# Fitting a Nanobody to a Helical Face of a DUF1904 Protein

A surface that mixes charged, polar and oily side chains poses a chemical problem: a binder must cover the hydrocarbon without stripping water from polar groups that it cannot pair. The target here, a DUF1904 domain-containing protein from Rhodobacterales, presented such a surface, with glutamates and serines beside leucines on a largely helical face. All structures and outcomes below were predicted computationally, and none was tested by experiment.

Target sequence: MYGKILNLKFSNMEEAQLAASFFSENIGLKIAEFKIIGFNVFIGQKGDLNVSIKFENVPAIKNFETKYPEIIKGLRKSLVFKETVFLGVCAYTFEKEAAVTEN

Starting nanobody sequence: QVQLQESGGGLVQPGGSLRLSCAASGLISRTNVMSWYRQAPGKERELVATTFYGSSAPQYADSVKGRFTISRDNAKNTVSLQMNSLKPEDTAVYYCNLLMILGGKTYRYWGQGTQVTVSS

Folding the sequences together gives this model.
Amino acid sequence: MYGKILNLKFSNMEEAQLAASFFSENIGLKIAEFKIIGFNVFIGQKGDLNVSIKFENVPAIKNFETKYPEIIKGLRKSLVFKETVFLGVCAYTFEKEAAVTEN
Amino acid sequence: QVQLQESGGGLVQPGGSLRLSCAASGLISRTNVMSWYRQAPGKERELVATTFYGSSAPQYADSVKGRFTISRDNAKNTVSLQMNSLKPEDTAVYYCNLLMILGGKTYRYWGQGTQVTVSS
């Protein structure tokens, strides 16, 4: 299991919220396409955003890495931010079973 | 081309409650944030509460945490602000705001404002 973690810094909370909306739309709705097995977006207190993406295997993360540049370029057209990226192997995982979401 | 229509302002006693509503109409991207701002006389406009489509974690100004709740009906593009335990310091014109990304550009829209007055 591989993880990609994005740390993004924006000028204010509203821009961080807008970026969170952007990632929900452009990654969160494509979980099956990207073969993502975990996806979390965390909003920090000072306009920071952490996006945590988990992949089952190397082919899945390699495929995502071919698509990611176009995704992030789309956001950079609209917002100014600093990005740092972490890639790693998941050494330990626990997640409580998610509740069923109703609309 | 986007229009925001606010409602629900008024006069209320300290400790009382009000519910503000804002309906957005026009061409609205799914990548958007809806927020409430307020401006008291002689003060700068300040962010009160903000949330995005599909969010589970709305954000609040420290001065309203635990008293105000922002909620959103995404099917109607409507945002509401439930204001409880109102204080005289909450007296302001409250503005709805939409911030969105459409076609690689950022757009911001404001409502007309609704007056909230908290007075004994």

Numbering runs sequentially along each chain and follows no antibody scheme. Substituted residues always belong to the nanobody, mostly to its binding loops, CDR1 to CDR3. Each variant was built on and compared with the best design so far, called the template.

## 1. Positions 31 and 52

Glutamate replaced Thr31 in CDR1, which touched the target's Ser21 and Phe22, and valine replaced Phe52 in CDR2, which covered Ala20 and Ser21. The variant was expected to be a weaker binder. Glu31 hydrogen-bonded to the target's Asn26 but lay against Glu25, possibly causing repulsion, while Val52 reached only Gln17.

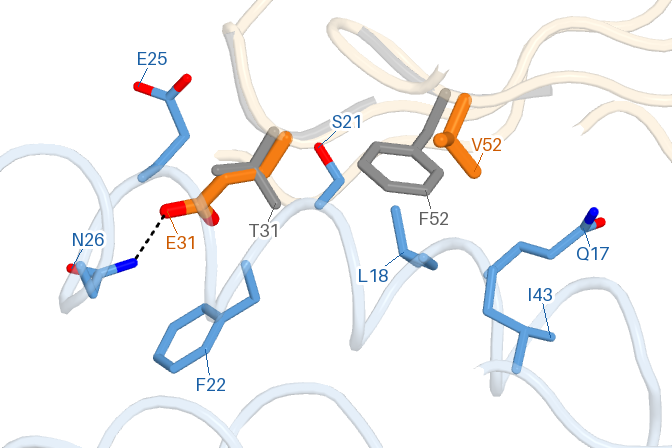
Glu31 and Val52 near the target's Gln17, Ser21 and Glu25, with old side chains gray, new ones orange and target residues blue. These views use one predicted model apiece and draw its polar contacts as dashes; the discussion ignores those that don't recur across predictions.

## 2. Positions 101, 104 and 106

CDR3 received valines in place of Ile101 and Gly104, and isoleucine in place of Thr106. All three originals contacted the target's Ser78, and Ile101 also touched Leu18. These changes were expected to reduce affinity sharply. No reliable binding arrangement emerged, leaving the cause unresolved.

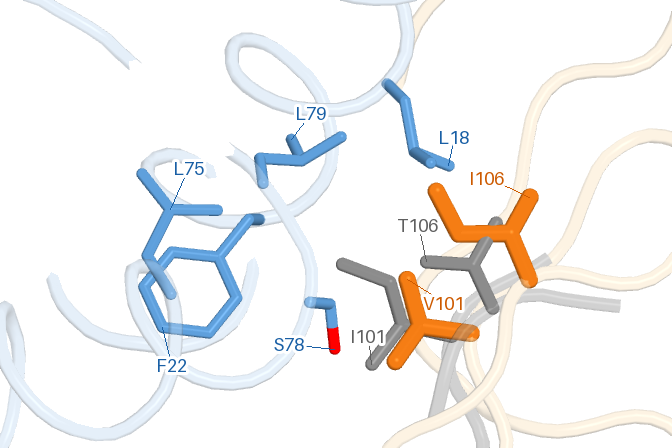
Val101 and Ile106 with the target's Leu18, Ser78 and Leu79.

## 3. Position 58

Threonine was put in place of Pro58, a CDR2 residue that only grazed the target's Gln17. Affinity was expected to stay about the same. Thr58 found no lasting partner, suggesting a peripheral position.

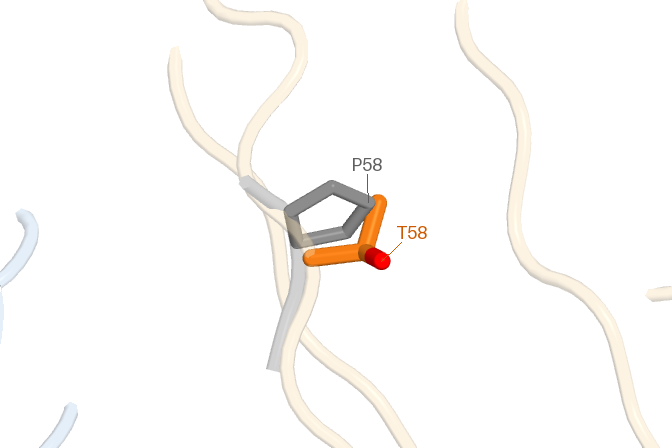
Threonine in place of Pro58, with no target residue near enough to draw.

## 4. Position 52

Tyrosine in place of Phe52 added a hydroxyl to the ring covering the target's Ala20 and Ser21. This was expected neither to help nor to hurt. The ring kept both contacts and added Gln17, apparently with little net benefit.

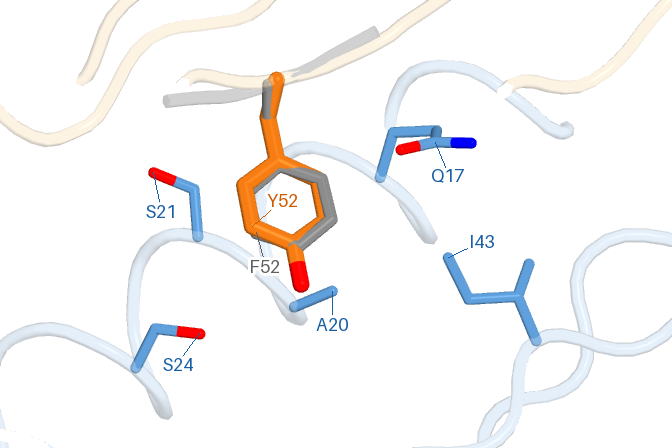
Tyr52 beside the target's Gln17, Ala20 and Ser21.

## 5. Position 30

Lysine replaced Arg30, which formed a salt bridge from CDR1 to the target's Glu25. Little change in affinity was expected. Lys30 still rested on Glu25 without the bridge, so that particular pairing seemed dispensable.

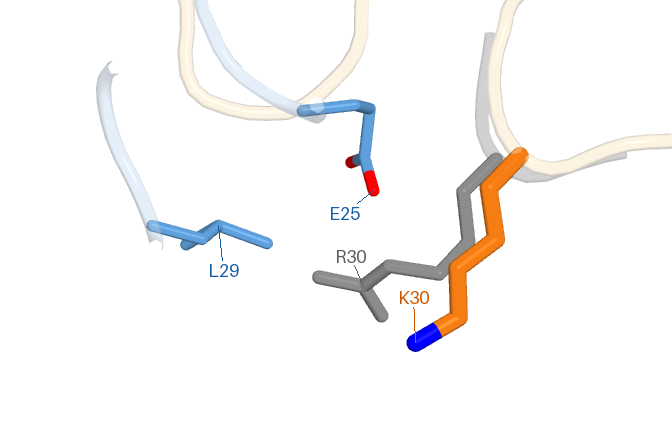
Lys30 with the target's Glu25 and Leu29.

## 6. Positions 52, 59 and 97

Threonine replaced Phe52, over the target's Ala20 and Ser21; tryptophan replaced Gln59, against Met13; and tyrosine replaced Asn97, which brushed Glu14. A weaker binder was expected. Thr52 touched only Gln17, and Trp59 stayed on Met13. Tyr97 pressed against Glu14, perhaps displacing the nanobody's Arg108, whose salt bridge to that glutamate disappeared.

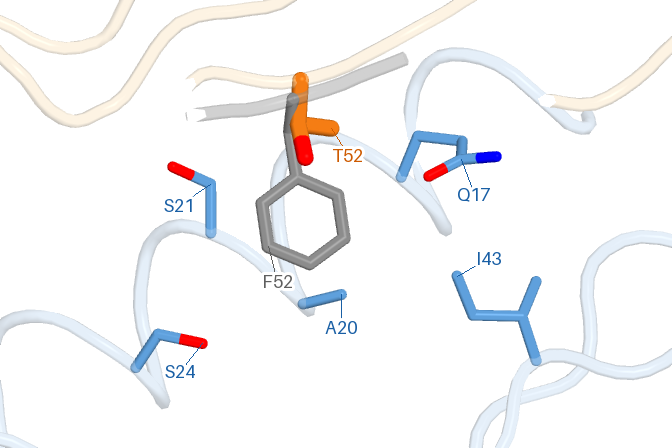
Thr52 near the target's Gln17, Ala20 and Ser21.

## 7. Position 101

Threonine alone was put in place of Ile101, which spanned the target's Leu18 and Ser78. The substitution was expected to hurt. Thr101 retained Ser78 but lost Leu18, probably because a shorter, polar side chain covered the leucine poorly.

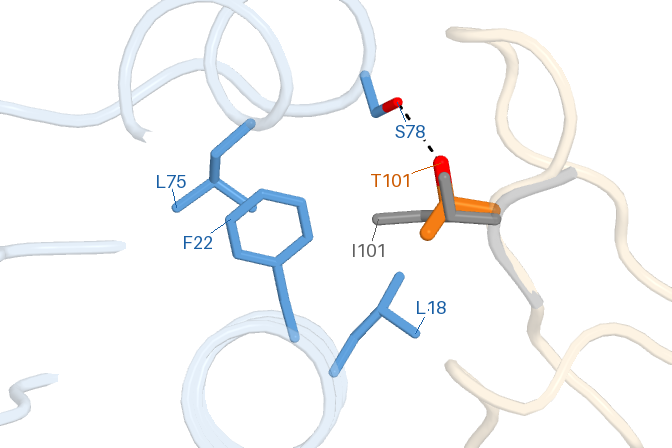
Thr101 with the target's Leu18, Phe22, Leu75 and Ser78.

## 8. Position 31

Valine in place of Thr31 exchanged a hydroxyl for a methyl group beside the target's Ser21 and Phe22. This was expected to enhance affinity, and the variant became the template. Val31 kept both contacts and added Glu25, while the nanobody's Ile101 reached Leu79. A nonpolar group of similar shape probably suited the neighboring aromatic ring better.

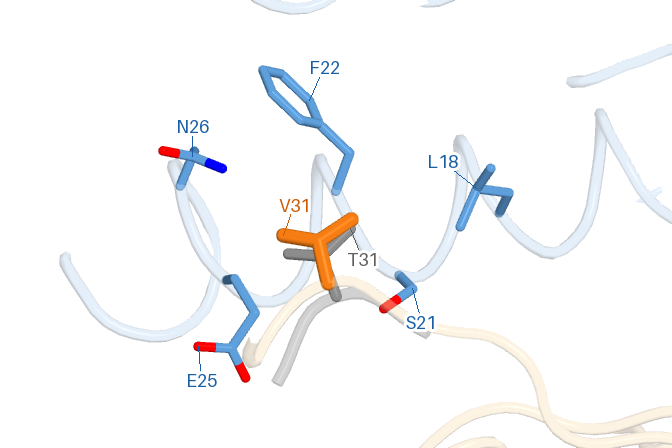
Val31 among the target's Leu18, Ser21, Phe22 and Glu25.

## 9. Positions 52, 104 and 106

Methionine replaced Phe52, now touching the target's Gln17, Ala20 and Ser21. Leucine and phenylalanine replaced Gly104 and Thr106, both hydrogen-bonded to Ser78. The combination was expected to reduce affinity. Yet Met52 kept its partners, Leu104 added the target's Gly74 and Lys77, and Phe106 covered Leu18, Ser78 and Leu79. The nanobody's Ile101 lost Leu79, but the contacts offered no clear explanation.

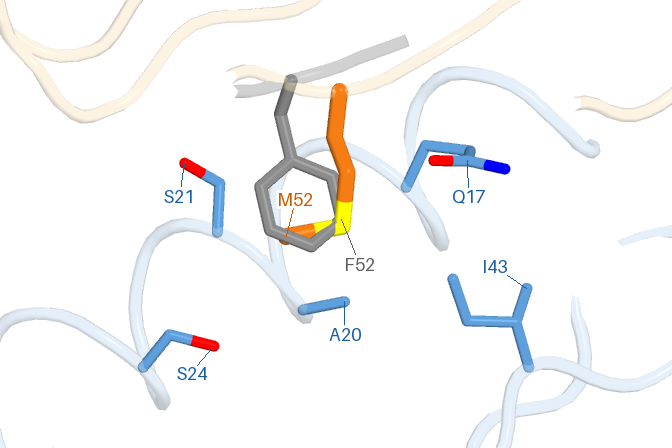
Met52 beside the target's Gln17, Ala20 and Ser21.

## 10. Positions 35 and 99

Threonine replaced Ser35, hydrogen-bonded to the target's Glu14, and glutamate replaced Leu99, which lay on Glu14 and Leu18. The variant was expected to be a much weaker binder. The complex could not be modelled with confidence. An acid between a glutamate and a leucine plausibly suited neither, although Thr35 may have contributed.

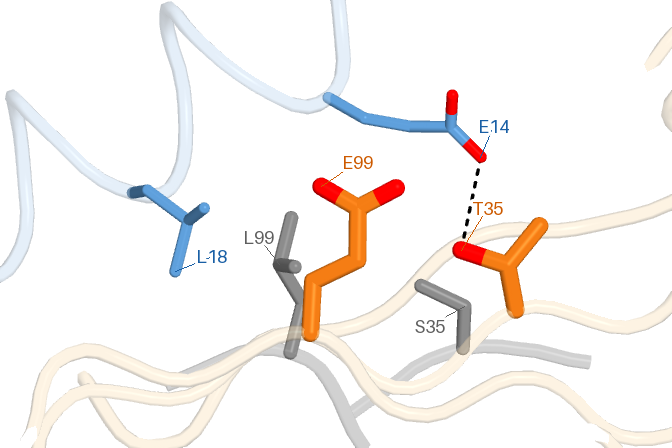
Thr35 and Glu99 with the target's Glu14 and Leu18.

## 11. Positions 97, 99 and 106

Tyrosines replaced Asn97 and Leu99, both near the target's Glu14, and proline replaced Thr106, bonded to the Ser78 backbone. Together they were expected to hurt severely. The nanobody docked differently, with Tyr97 on the target's Leu18, Tyr99 on Glu15 and Leu79, and Pro106 on Val80. Added bulk or proline's backbone constraint may have disfavored the original fit.

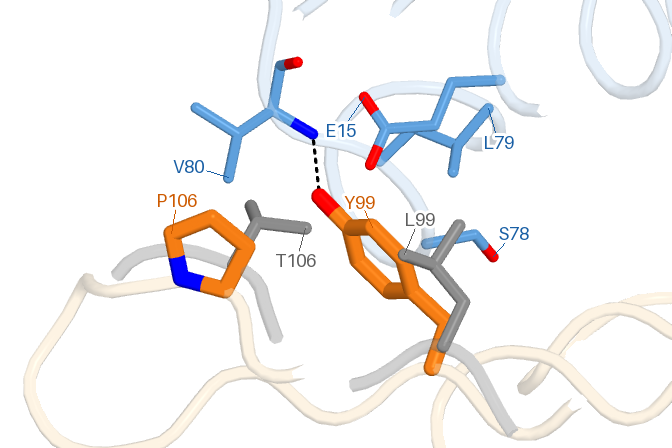
Tyr99 and Pro106 near the target's Glu15, Leu79 and Val80, with the old binder overlaid on the new pose.

## 12. Position 106

Valine was put in place of Thr106, removing the hydroxyl available to bond with the target's Ser78 backbone. The variant was expected to be a comparable binder. Val106 rested on Leu18 and Ser78, so nonpolar contact may have offset the missing bond.

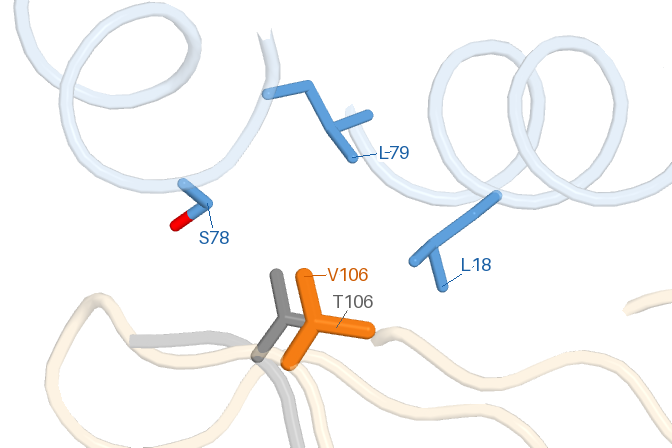
Val106 with the target's Leu18, Ser78 and Leu79.

## 13. Positions 30 and 108

Isoleucine replaced Arg30 and asparagine replaced Arg108, which had paired with the target's Glu25 and Glu14, respectively. A large reduction in affinity was expected. No dependable complex emerged. Removing two positive charges from opposite this acidic helix was a likely cause, though their shares remained unknown.

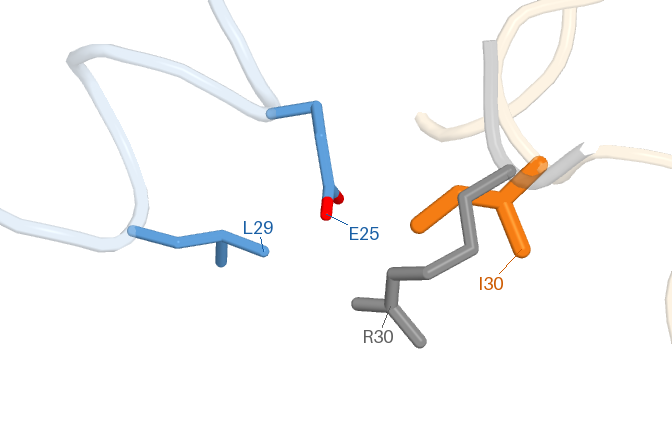
Ile30 with the target's Glu25 and Leu29.

## 14. Positions 52, 56 and 58

CDR2 received isoleucine in place of Phe52, proline in place of Ser56 and threonine in place of Pro58. Phe52 had covered the target's Gln17, Ala20 and Ser21; the others made little or no contact. The variant was expected to be a stronger binder and became the template.

Ile52 touched Gln17 and Ser21, while Pro56 and Thr58 had no steady partners. The backbones of the nanobody's Tyr53 and Gly54 now hydrogen-bonded to the target's Ser21 and Ser24, and Gln59 bonded to Gln17, although Ser35 lost its bond to Glu14. The loop had probably settled into a better fit, for which no single substitution could be credited.

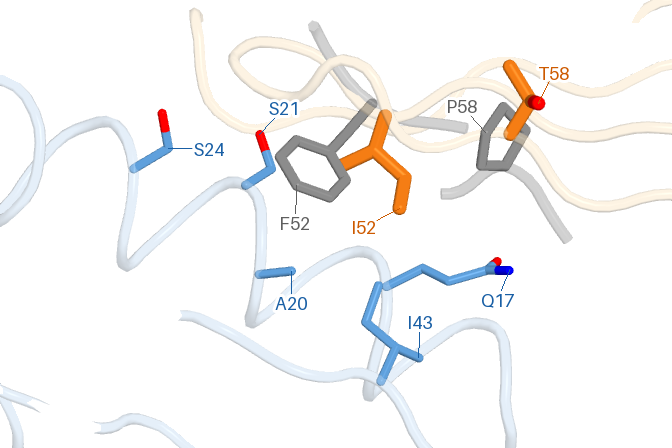
Ile52 and Thr58 with the target's Gln17, Ser21 and Ser24.

## 15. Positions 99 and 106

Histidine replaced Leu99, on the target's Glu14 and Leu18, and lysine replaced Thr106, bonded to Ser78. Affinity was expected to remain similar. His99 kept only Leu18, and the nanobody's Gly104 lost its bond to Ser78. Lys106 perhaps compensated by touching Leu79 and forming a salt bridge with Glu15.

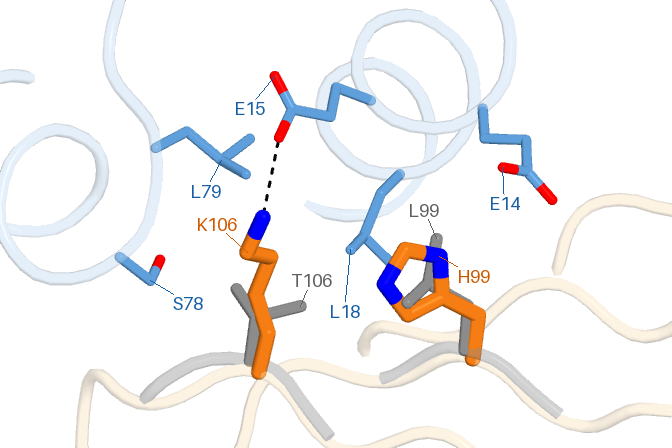
His99 and Lys106 near the target's Glu15, Leu18 and Leu79.

## 16. Positions 30, 54 and 99

Glutamine replaced Arg30, paired with the target's Glu25; leucine replaced Gly54, bonded to Ser24; and methionine replaced Leu99, on Glu14 and Leu18. A far weaker binder was expected. Met99 preserved its contacts, but the salt bridge vanished, as did the backbone bonds from nanobody positions 53 and 54. Lost charge and a disturbed CDR2 may have compounded each other.

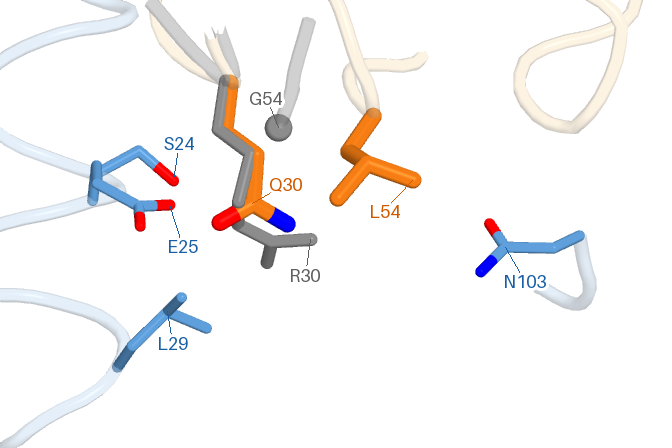
Gln30 and Leu54 with the target's Ser24, Glu25 and Asn103.

## 17. Positions 53 and 54

Leucines replaced Tyr53 and Gly54, whose backbones bonded to the target's Ser21 and Ser24. The pair was expected to hurt. Both bonds disappeared, and neither leucine made substantial contact. Glycine permits backbone angles that leucine disfavors, which may explain why both Leu54 variants lost these bonds.

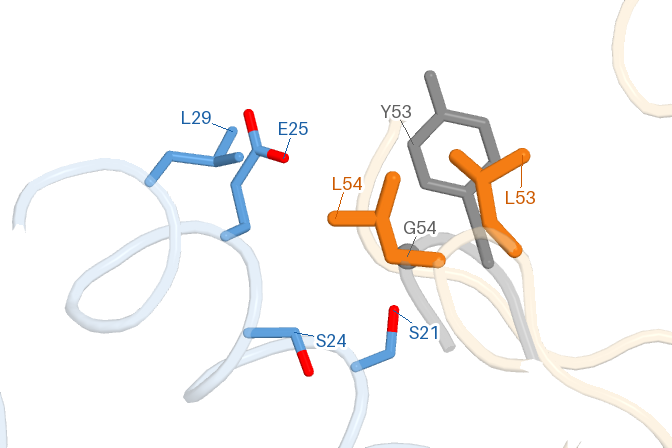
Leu53 and Leu54 near the target's Ser21, Ser24 and Glu25.

## 18. Positions 50 and 104

Serine replaced Thr50, against the target's Gln17, and asparagine replaced Gly104, whose backbone bonded to Ser78. No appreciable change in affinity was expected. Ser50 hydrogen-bonded to Gln17 while the nanobody's Gln59 ceased to, apparently an even exchange. Asn104 kept the backbone bond and also touched the target's Lys77.

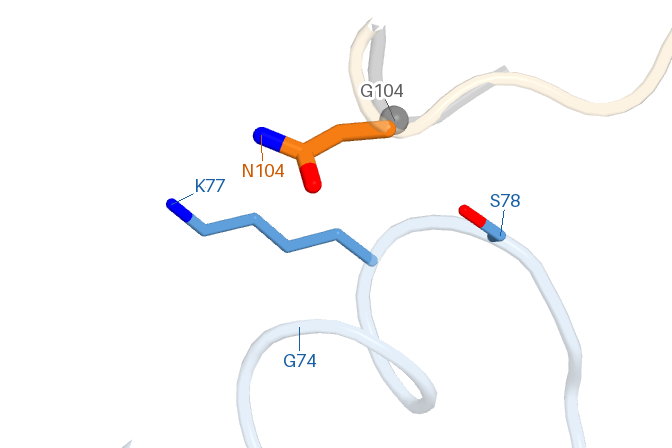
Asn104 with the target's Gly74, Lys77 and Ser78.

## 19. Positions 55 and 99

Isoleucine replaced Ser55, which had no steady partner, and phenylalanine replaced Leu99, on the target's Glu14 and Leu18. These substitutions were expected to enhance affinity, and both entered the template. Ile55 covered the target's Ala20, and Phe99 added Glu15 to the leucine's contacts. The nanobody's Thr106 traded its hydrogen bond for packing against Ser78 and Leu79. Greater nonpolar burial was the likely benefit, from either substitution or both.

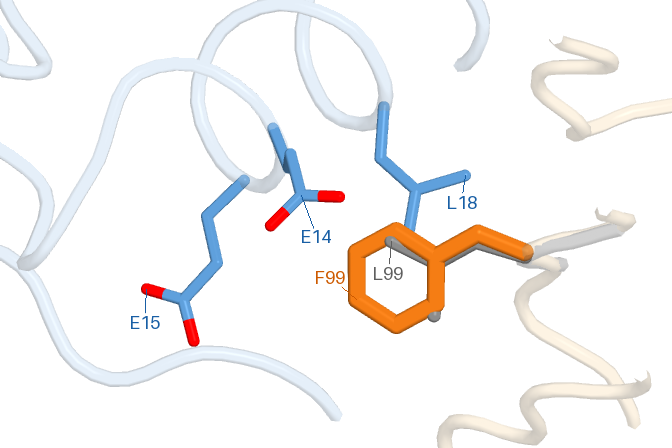
Phe99 with the target's Glu14, Glu15 and Leu18.

## What the target wants

The best design, variant 19, carried Val31, Ile52, Ile55, Pro56, Thr58 and Phe99. Its interface was confidently modelled, and it was expected to be a much stronger binder than the starting nanobody.

Final nanobody sequence: QVQLQESGGGLVQPGGSLRLSCAASGLISRVNVMSWYRQAPGKERELVATTIYGIPATQYADSVKGRFTISRDNAKNTVSLQMNSLKPEDTAVYYCNLFMILGGKTYRYWGQGTQVTVSS

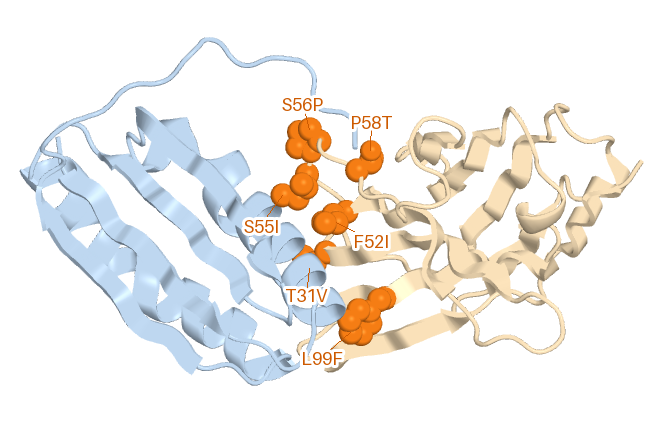
The final complex, with the target pale blue, the nanobody pale orange and changed side chains as orange spheres.

The predictions favored nonpolar cover around the target's Leu18, Phe22 and Leu79. Single substitutions supported valine at nanobody position 31 and isoleucine at 101. Phenylalanine at 99 and isoleucine at 55, over the target's Ala20, were supported only as a pair.

Polar partners surrounded this core. The nanobody's Arg108 and Tyr37 engaged the target's Glu14, and Arg30, replaceable by lysine, faced Glu25. Backbone groups at nanobody positions 32, 53, 54, 104 and 105 bonded to the target's Ser21, Ser24 and Ser78. Position 106 was more permissive, accepting threonine or valine.

The predictions argued against shortening Ile101 to a polar residue and, less directly because other substitutions accompanied them, against acids at 31 or 99, leucine in place of Gly54, and removing both arginines.